# Fitting a helical minibinder to a DUF4878 protein

How does a small protein cover oily side chains when charged groups sit close by? The target, a DUF4878 domain-containing protein, poses this problem with a surface of helices, strands and loops that mixes leucine and methionine with arginine and glutamate. Burying nonpolar surface generally helps binding, but polar groups that lose their water need new partners.

Target sequence: MDIHRPSRTGRIPATAFLIALIGAGCAGSGGGGGAADAPREAASRFLDEVRAGRLQPAWEGASTEFKSLMGVENLRDLVRAHPPLKSPAEFVESRAIDRDGVRQAECVFHARAKVRGKEVAATITVLVAPDSDGWKVERLGVQ

The starting design is a 65-residue minibinder with three helices.

Starting sequence: HPLTPEERRQRELMLQFMDQYGVMPYVRRAMLEDDPESLSPEQRKVYDRMYEMLEEYLERQAAAQ

The two are predicted to dock like this:
């Protein structure tokens, strides 16, 4: 019994299913209250908690998948590495995504912060997924 | 064993991914050192999920070229 199953080495791209992001970018109009806005509202609420420094509540409210990938300390480190997360996030758009038969929403925001006199801008992408009680944050990426 | 230019590019994309998504230190080490077998079973599950995300990221970056 040896070492290698066919395993990833980081040098061979894995065969991933093409996620058919058939892009009808649904331009979200600014309105909170309809069912179509629920994903955006969940993403915004998460980012508001993060901006306010309430990282434990933000983490607690995220999906099980989110929590399995990072602890609250890792979320804190991400915020430290990306100062725009401490600034107001401006909604840009929301896109519907199908992943493994589950309809999700990718919500995109822009934010800016000053760091030592320089403006740092970031694009914040929040993937939300449906859960028993609504939408929860599944992934957070900052570019 | 020096890295080829393509391997070097993929390593750079891996580092960008880790910066964007806040990868746990043990996952980062296992990815950079290609040593997932040193991980506990529970850590390995997290590593595998993050690796799937990395593969999706790399495919998106390749398609953007």
């Amino acid at each position: 019994m040896d070492i290698h199953r066919p395993s990833r080495t980081g040098r061979i791209p894995a065969t991933a299913f093409l996620i058919a992001l058939i892009g009808a970018g649904c331009a979200g109009s600014g309105g909170g209250g309809g069912a179509a806005d629920a994903p955006r509202e969940a993403a915004s609420r998460f980012l508001d908690e993060v901006r306010a420094g309430r990282l434990q509540p933000a983490w607690e409210g995220a999906s099980t998948e989110f929590k399995s990938l990072m602890g609250v300390e890792n979320l804190r480190d991400l915020v430290r590495a990306h100062p725009p997360l401490k600034s107001p996030a401006e909604f840009v758009e929301s896109r519907a995504i199908d992943r493994d038969g589950v309809r999700q929403a990718e919500c995109v925001f822009h934010a800016r912060a000053k760091v030592r006199g320089k403006e740092v801008a970031a694009t914040i992408t929040v993937l939300v997924a449906p859960d028993s009680d609504g939408w929860k944050v599944e992934r957070l990426g900052v570019q | 064993h020096p890295l080829t230019p393509e391997e070097r590019r993929q390593r750079e994309l891996m580092l960008q991914f880790m910066d964007q998504y806040g990868v746990m230190p043990y996952v980062r080490r296992a990815m950079l050192e290609d040593d997932p077998e040193s991980l506990s079973p529970e850590q390995r599950k997290v590593y595998d999920r993050m690796y799937e995300m990395l593969e999706e990221y790399l495919e998106r970056q390749a398609a953007a070229q």

All structures and binding outcomes here are computed, and none is measured. Each variant is built on and compared with the reference, the best design up to that point. Mutations are always in the binder, and target residues are identified as such.

## The strand contacts and their surroundings

Problem: What happens with two tryptophans, Q to W at position 20 in helix 1 and M to W at position 53 in helix 3?

Solution: The predicted loss is large. In the reference, Q20 forms a backbone-to-backbone hydrogen bond with target V142 and rests against target V142 and Q143, while M53 lies against target R139. The variant cannot be placed reliably on the target. The bulky rings may crowd these sites, though either mutation could be responsible.

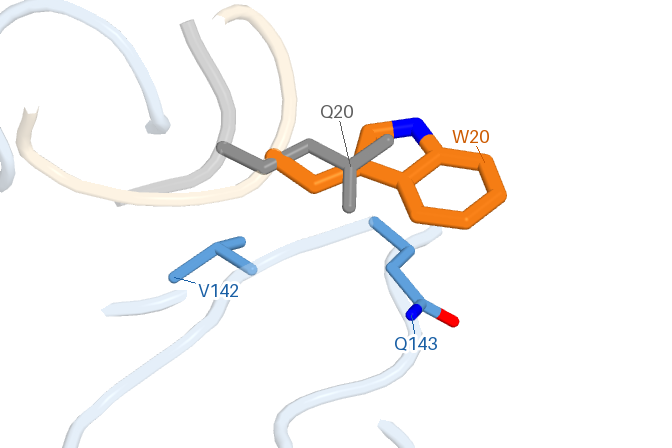
Q to W at position 20 near target V142 and Q143, with the old side chain gray, the new one orange and target residues blue. Throughout, dashed lines are the polar contacts of just the one model drawn; the discussion ignores those that don't recur across predictions.

Problem: What about E to R at position 7 in helix 1, with D to T at position 34 in a loop?

Solution: This variant ranks far worse. Neither original residue holds a steady contact with the target, yet the calculation no longer settles on a binding arrangement. The binder becomes more positive, but the contacts do not explain the loss.

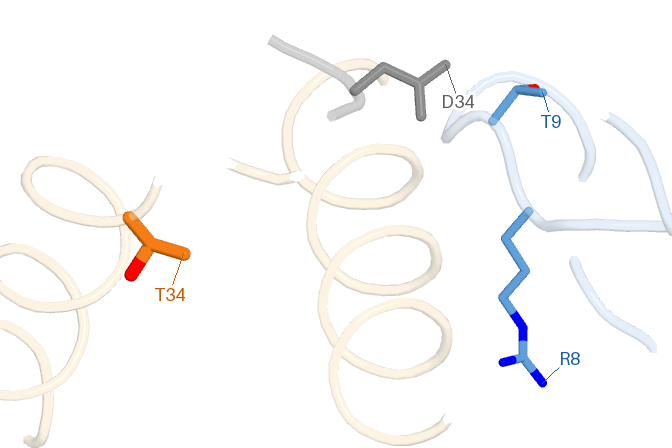
D to T at position 34 near target R8 and T9, with the variant laid onto the reference pose.

Problem: How does the binder respond to Y to I at position 21 in helix 1 and Y to F at position 51 in helix 3?

Solution: It is predicted to bind much more weakly, and its placement becomes uncertain. Y21 originally covers target L140 and G141, while Y51 has no steady partner. Glycine leaves backbone exposed for a flat ring to lie on, and branched isoleucine may fit there poorly, although its effect is not isolated.

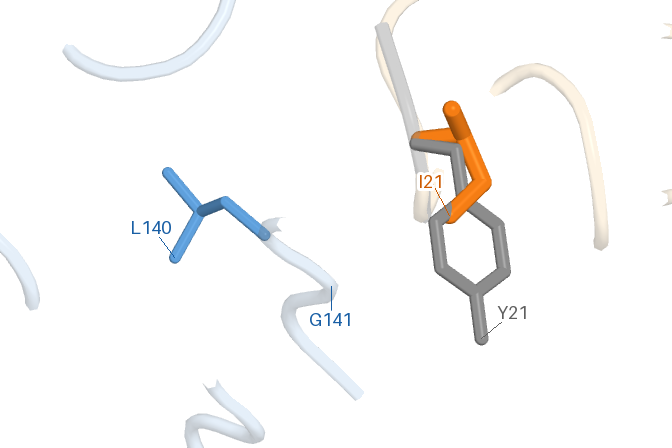
Y to I at position 21 near target L140 and G141, with the variant laid onto the reference pose.

## The loop after helix 1

Problem: What does M to P at position 24, just before helix 2, do on its own?

Solution: It brings a predicted gain, and this variant becomes the reference. M24 sat against target M70, whereas P24 meets target N74 as the binder shifts. Proline restricts the backbone, so it may steady the loop in a shape that suits this part of the target.

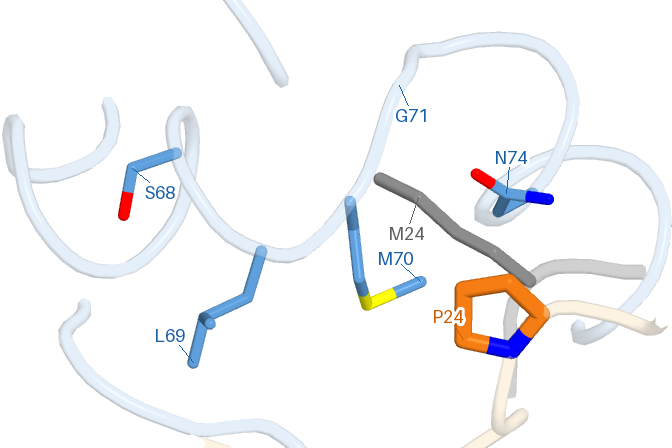
M to P at position 24 with target S68, L69, M70, G71 and N74.

## The arginine patch, the strand and the rim

Problem: With P24 in place, what follows from R to V at position 11 in helix 1 and E to F at position 56 in helix 3?

Solution: The pair is strongly disfavored by the calculation, which finds no dependable pose. R11 only grazes target M1, but E56 forms salt bridges with target R99 and R139. Phenylalanine cannot balance those positive charges, making it the likelier cause.

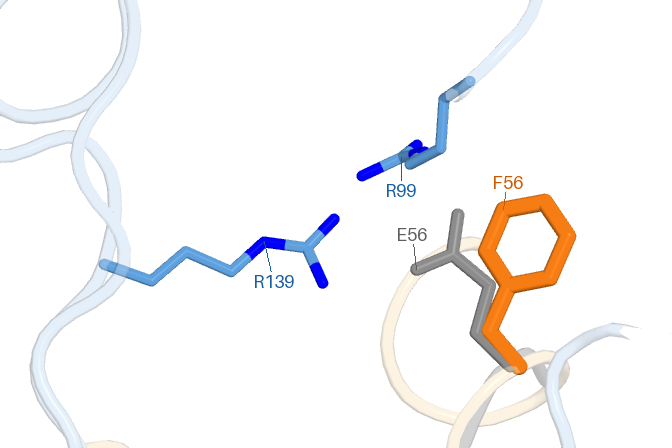
E to F at position 56 near target R99 and R139, with the variant laid onto the reference pose.

Problem: How do Y to N at position 47 and E to M at position 55, both in helix 3, fare?

Solution: They rank far worse. The binder shifts, and position 55 trades a faint contact with target I12 and P13 for one with target A16. Position 47 has no steady partner before or after. These contacts explain little, though asparagine's low helix propensity could play a part.

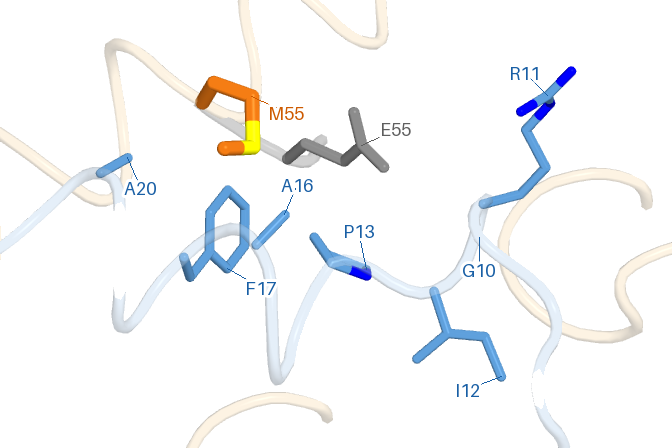
E to M at position 55, with target residues including I12, P13 and A16.

Problem: What is the effect of M to L at position 18 in helix 1?

Solution: It is computed to be unfavorable. Neither side chain steadily touches the target, but the pose moves. Branched leucine may alter the binder's internal packing, since no direct contact accounts for the loss.

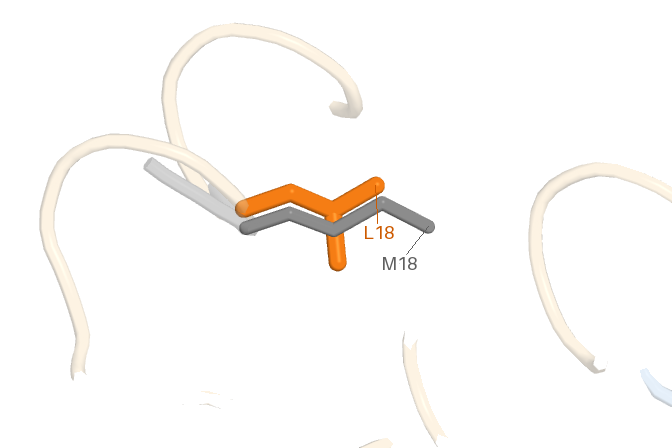
M to L at position 18, with no target residue close enough to draw.

Problem: What comes of Y to S at position 21 together with P to L at position 25 in helix 2?

Solution: A large predicted loss follows, with no reliable placement. Serine is too small to reproduce the ring's coverage of target L140 and G141. P25 only brushes target N74, but replacing it could also loosen the start of helix 2.

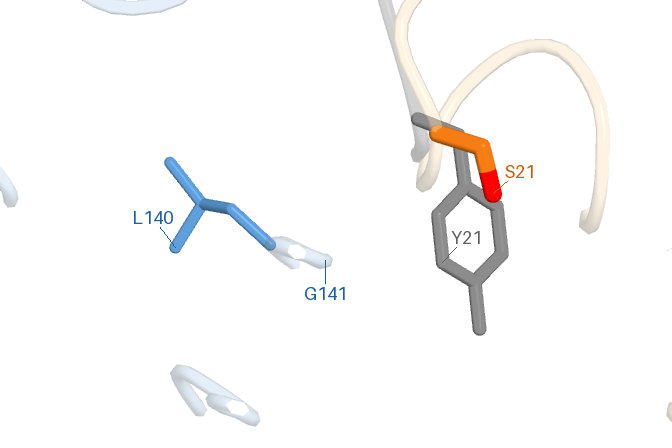
Y to S at position 21 beside target L140 and G141.

Problem: Where does E to P at position 6 in helix 1, with D to A at position 34, leave the design?

Solution: It ranks far worse and lacks a trustworthy pose. In the current reference, D34 touches and hydrogen-bonds to target T9, and alanine has no polar side chain to offer. Proline may also disturb helix 1, so either mutation could contribute.

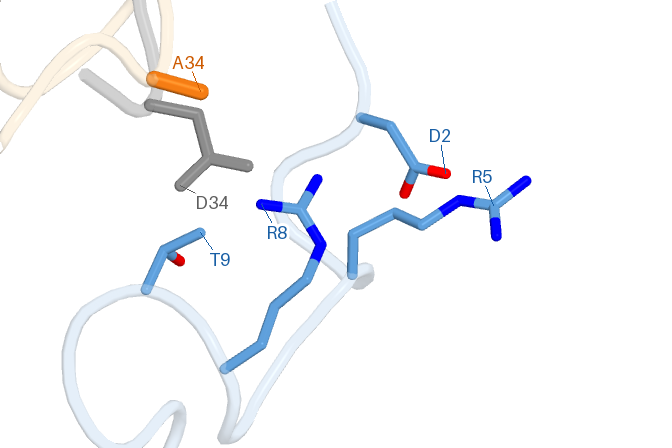
D to A at position 34 near target D2, R5, R8 and T9, with the variant laid onto the reference pose.

Problem: What if helix 3 takes M to D at position 53 and L to W at position 58?

Solution: Binding is predicted to be much weaker, and the arrangement is unresolved. M53 lies against target R139, while L58 has no steady contact. Aspartate might attract arginine, but it is short, costly to bury and a poor helix former, which may outweigh the charge. The tryptophan's share is unknown.

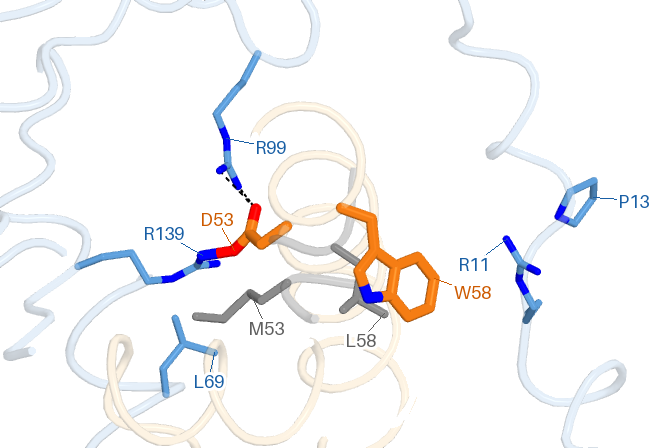
M to D at position 53 and L to W at position 58, with target R11, P13, L69, R99 and R139.

## Around target L69 and its neighbors

Problem: What results from P to S at position 2, near the N terminus, and M to Y at position 50 in helix 3?

Solution: The calculation favors this variant, and both mutations enter the reference. M50 only skimmed target L69. In the shifted pose, Y50 presses against that leucine and hydrogen-bonds to its backbone. Tyrosine's combination of ring and hydroxyl plausibly suits the spot. Position 2 has no steady contact either way, though this pair alone cannot separate the effects.

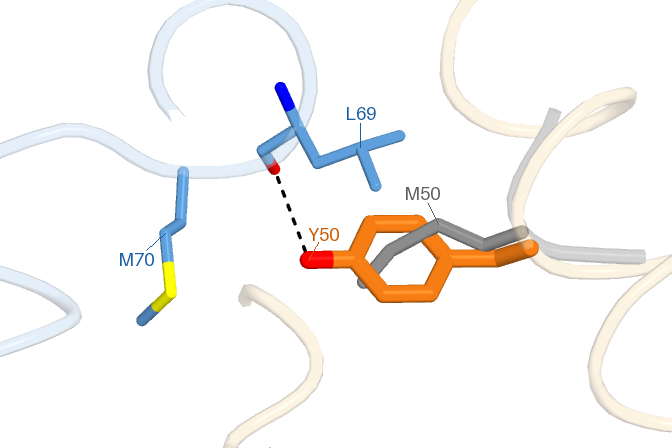
M to Y at position 50 beside target L69 and M70.

Problem: How do P to V at position 24 and E to K at position 56 compare with this reference?

Solution: They are computed to be strongly unfavorable, leaving no credible pose. Lysine puts a positive charge where E56 paired with target R99 and R139, probably turning attraction into repulsion. Valine also removes the proline ring that met target N74.

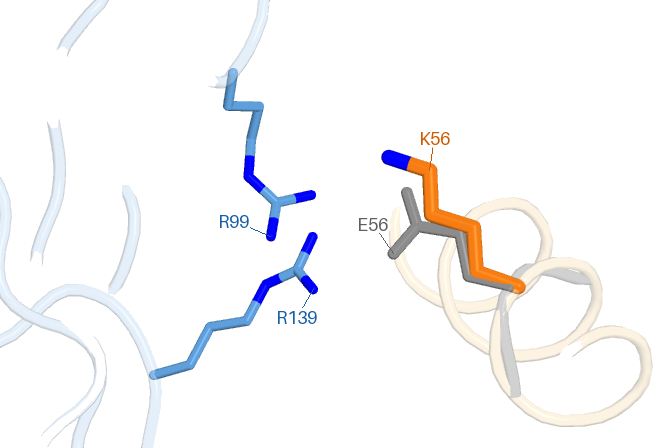
E to K at position 56 near target R99 and R139, with the variant laid onto the reference pose.

Problem: What about P to M at position 24, with V to I at position 46 in helix 3?

Solution: This variant is predicted to bind more weakly. P24 and V46 sat against target N74 and L69, respectively. After the binder shifts, M24 only grazes target L69 and N74, and I46 only grazes target S68 and L69. The larger side chains appear to give a looser fit.

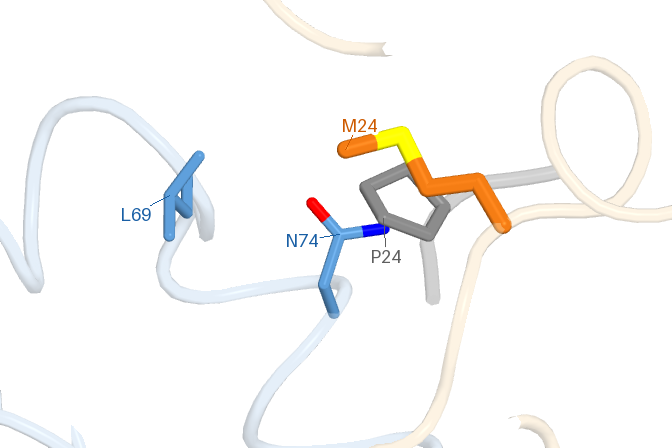
P to M at position 24 near target L69 and N74.

Problem: What happens with Q to G at position 20 and Y to R at position 50?

Solution: The result is a large predicted loss and an uncertain placement. Glycine removes the side chain of a residue that lay along target G141, V142 and Q143, and its flexibility may unsettle the backbone bond to target V142. Arginine replaces the ring against target L69 with a charged group. Either could hurt.

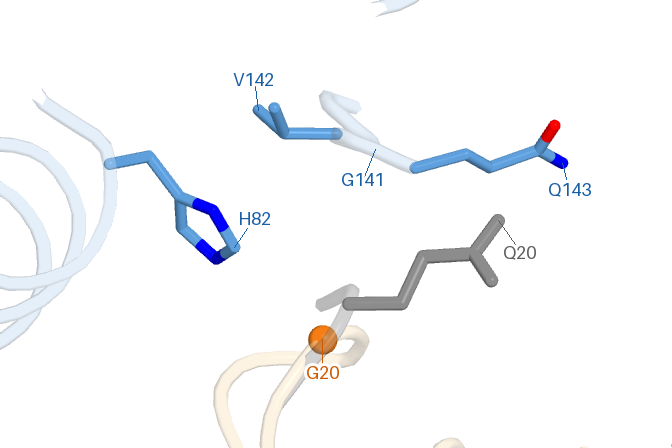
Q to G at position 20 near target H82, G141, V142 and Q143, with the variant laid onto the reference pose.

## The strand face and the binder's flanks

Problem: How does helix 1 take Q to I at position 20 alongside Y to D at position 21?

Solution: The variant ranks far worse and cannot be positioned with confidence. Isoleucine could in principle keep the backbone bond to target V142. Aspartate, however, puts a charge where a ring covered target L140 and G141, which seems the greater mismatch.

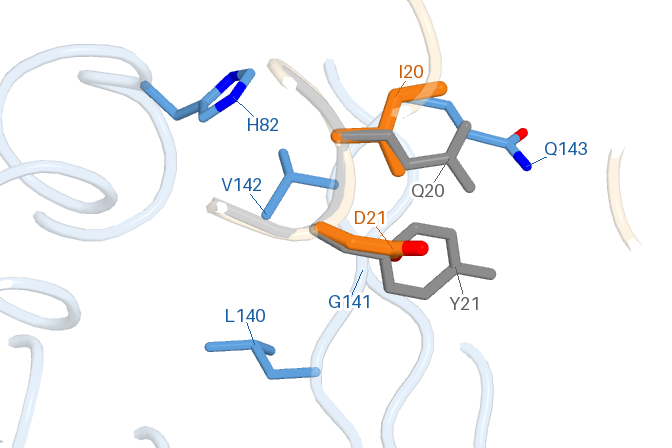
Q to I at position 20 and Y to D at position 21, with target H82 and L140 through Q143.

Problem: What do E to Q at position 42 and L to F at position 58, toward opposite ends of helix 3, do together?

Solution: They give a predicted gain, and both are carried into the new reference. The pose shifts, but neither position holds a steady target contact before or after. Their contacts therefore leave the gain unexplained, and neither mutation can take the credit alone.

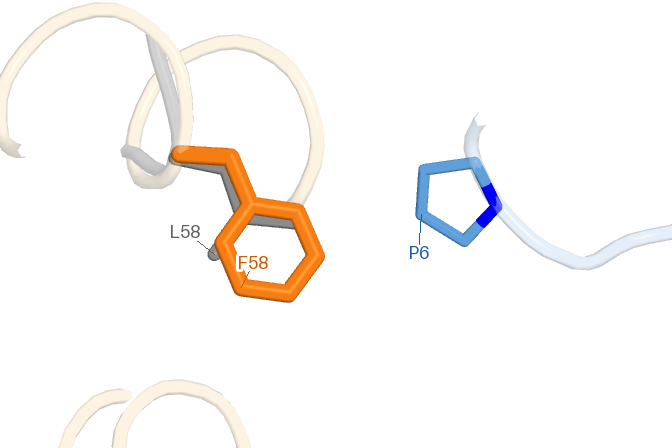
L to F at position 58 near target P6, with the old binder laid onto the new pose.

Problem: What happens when S to P at position 2 restores the starting residue?

Solution: Predicted binding is essentially unchanged, so the reference keeps S2. The pose moves, but neither residue engages the target steadily. This suggests that Y50 supplied the gain when it arrived together with S2.

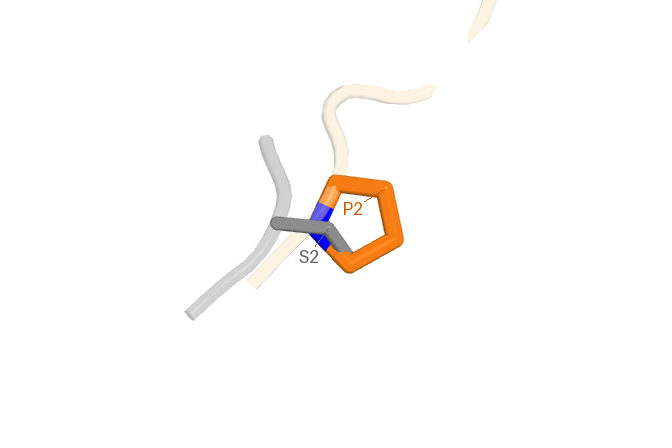
S to P at position 2, with no target residue close enough to draw.

Problem: How does Q to T at position 20 fare with Y to H at position 47?

Solution: It ranks about level with the reference, which stays. T20 keeps the backbone bond to target V142 and still touches target G141 and Q143. Position 47 loses a faint contact with target H4, while binder Y57 gains a hydrogen bond to target Q143 in the shifted pose. Glutamine itself thus seems dispensable at position 20.

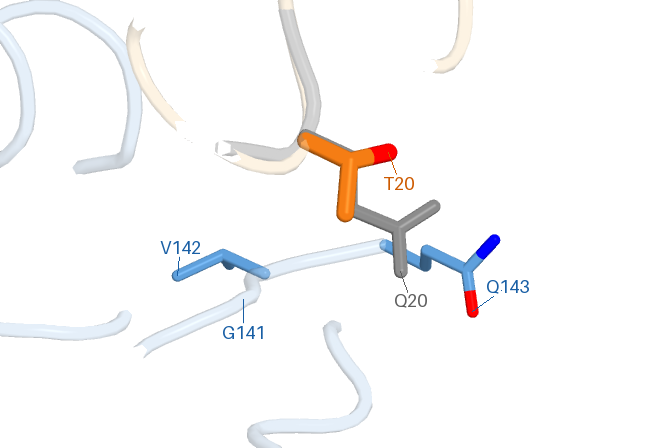
Q to T at position 20 beside target G141, V142 and Q143.

Problem: What follows from M to E at position 53 and E to R at position 59, both in helix 3?

Solution: The calculation strongly disfavors them and yields no reliable pose. E59 has no steady partner, whereas M53 rests against target R139. That arginine already pairs with binder E56, so it may be better served by a flexible nonpolar neighbor than by another acid. An effect of R59 cannot be excluded.

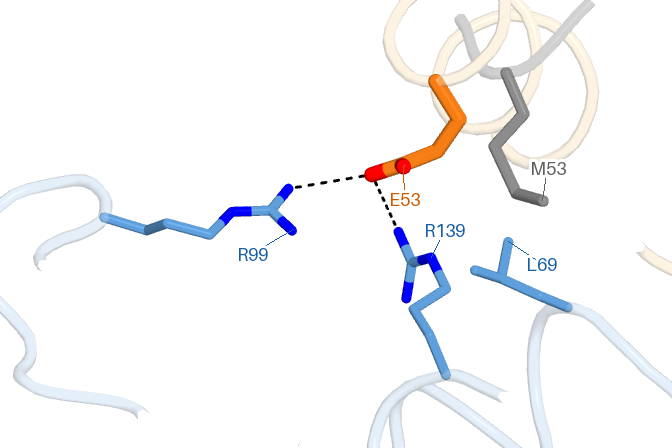
M to E at position 53 with target L69, R99 and R139.

## The whole interface

The best design overall carries P to S at position 2, M to P at position 24, E to Q at position 42, M to Y at position 50 and L to F at position 58. It ranks far better than the start, and its interface is predicted with confidence.

Final sequence: HSLTPEERRQRELMLQFMDQYGVPPYVRRAMLEDDPESLSPQQRKVYDRYYEMLEEYFERQAAAQ

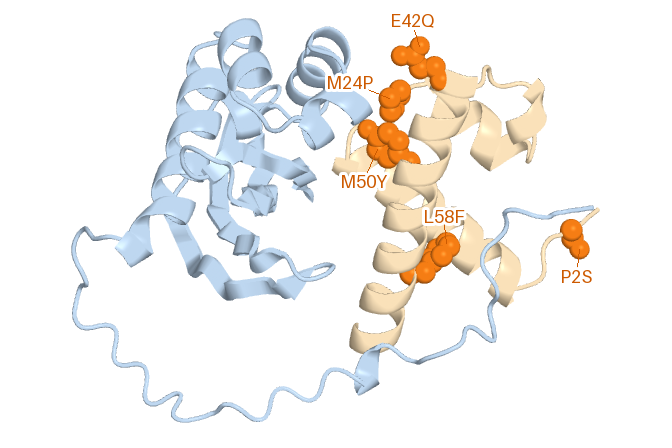
The final complex, with the target pale blue, the binder pale orange and side chains that differ from the start as orange spheres.

Along the target's strand, the predictions favor an aromatic ring at binder position 21 over target L140 and G141. At position 20 they accept glutamine or threonine, both of which keep the backbone bond to target V142. Nearby, binder D19 makes a backbone hydrogen bond to target H82, and proline is preferred at position 24 against target N74.

Around target L69, the favored arrangement has compact valine at position 46 and tyrosine at position 50, which reaches the leucine's backbone. Binder R49 adds nonpolar contact there and pairs with target E65. Binder Y51 lies against target H4, R5 and P6 and hydrogen-bonds to the backbone of that arginine.

At the arginine patch, the predictions favor flexible, nonpolar methionine at position 53 and an acid at position 56 for target R99 and R139. Binder R60 pairs with target E106, although it also sits near the like charge of target R99.

Most losses come from paired mutations, so the warnings are inferences. The predictions argue against removing the ring at position 21 or 50, replacing proline at position 24, putting an acid or tryptophan at position 53, and giving up the negative charge at position 56.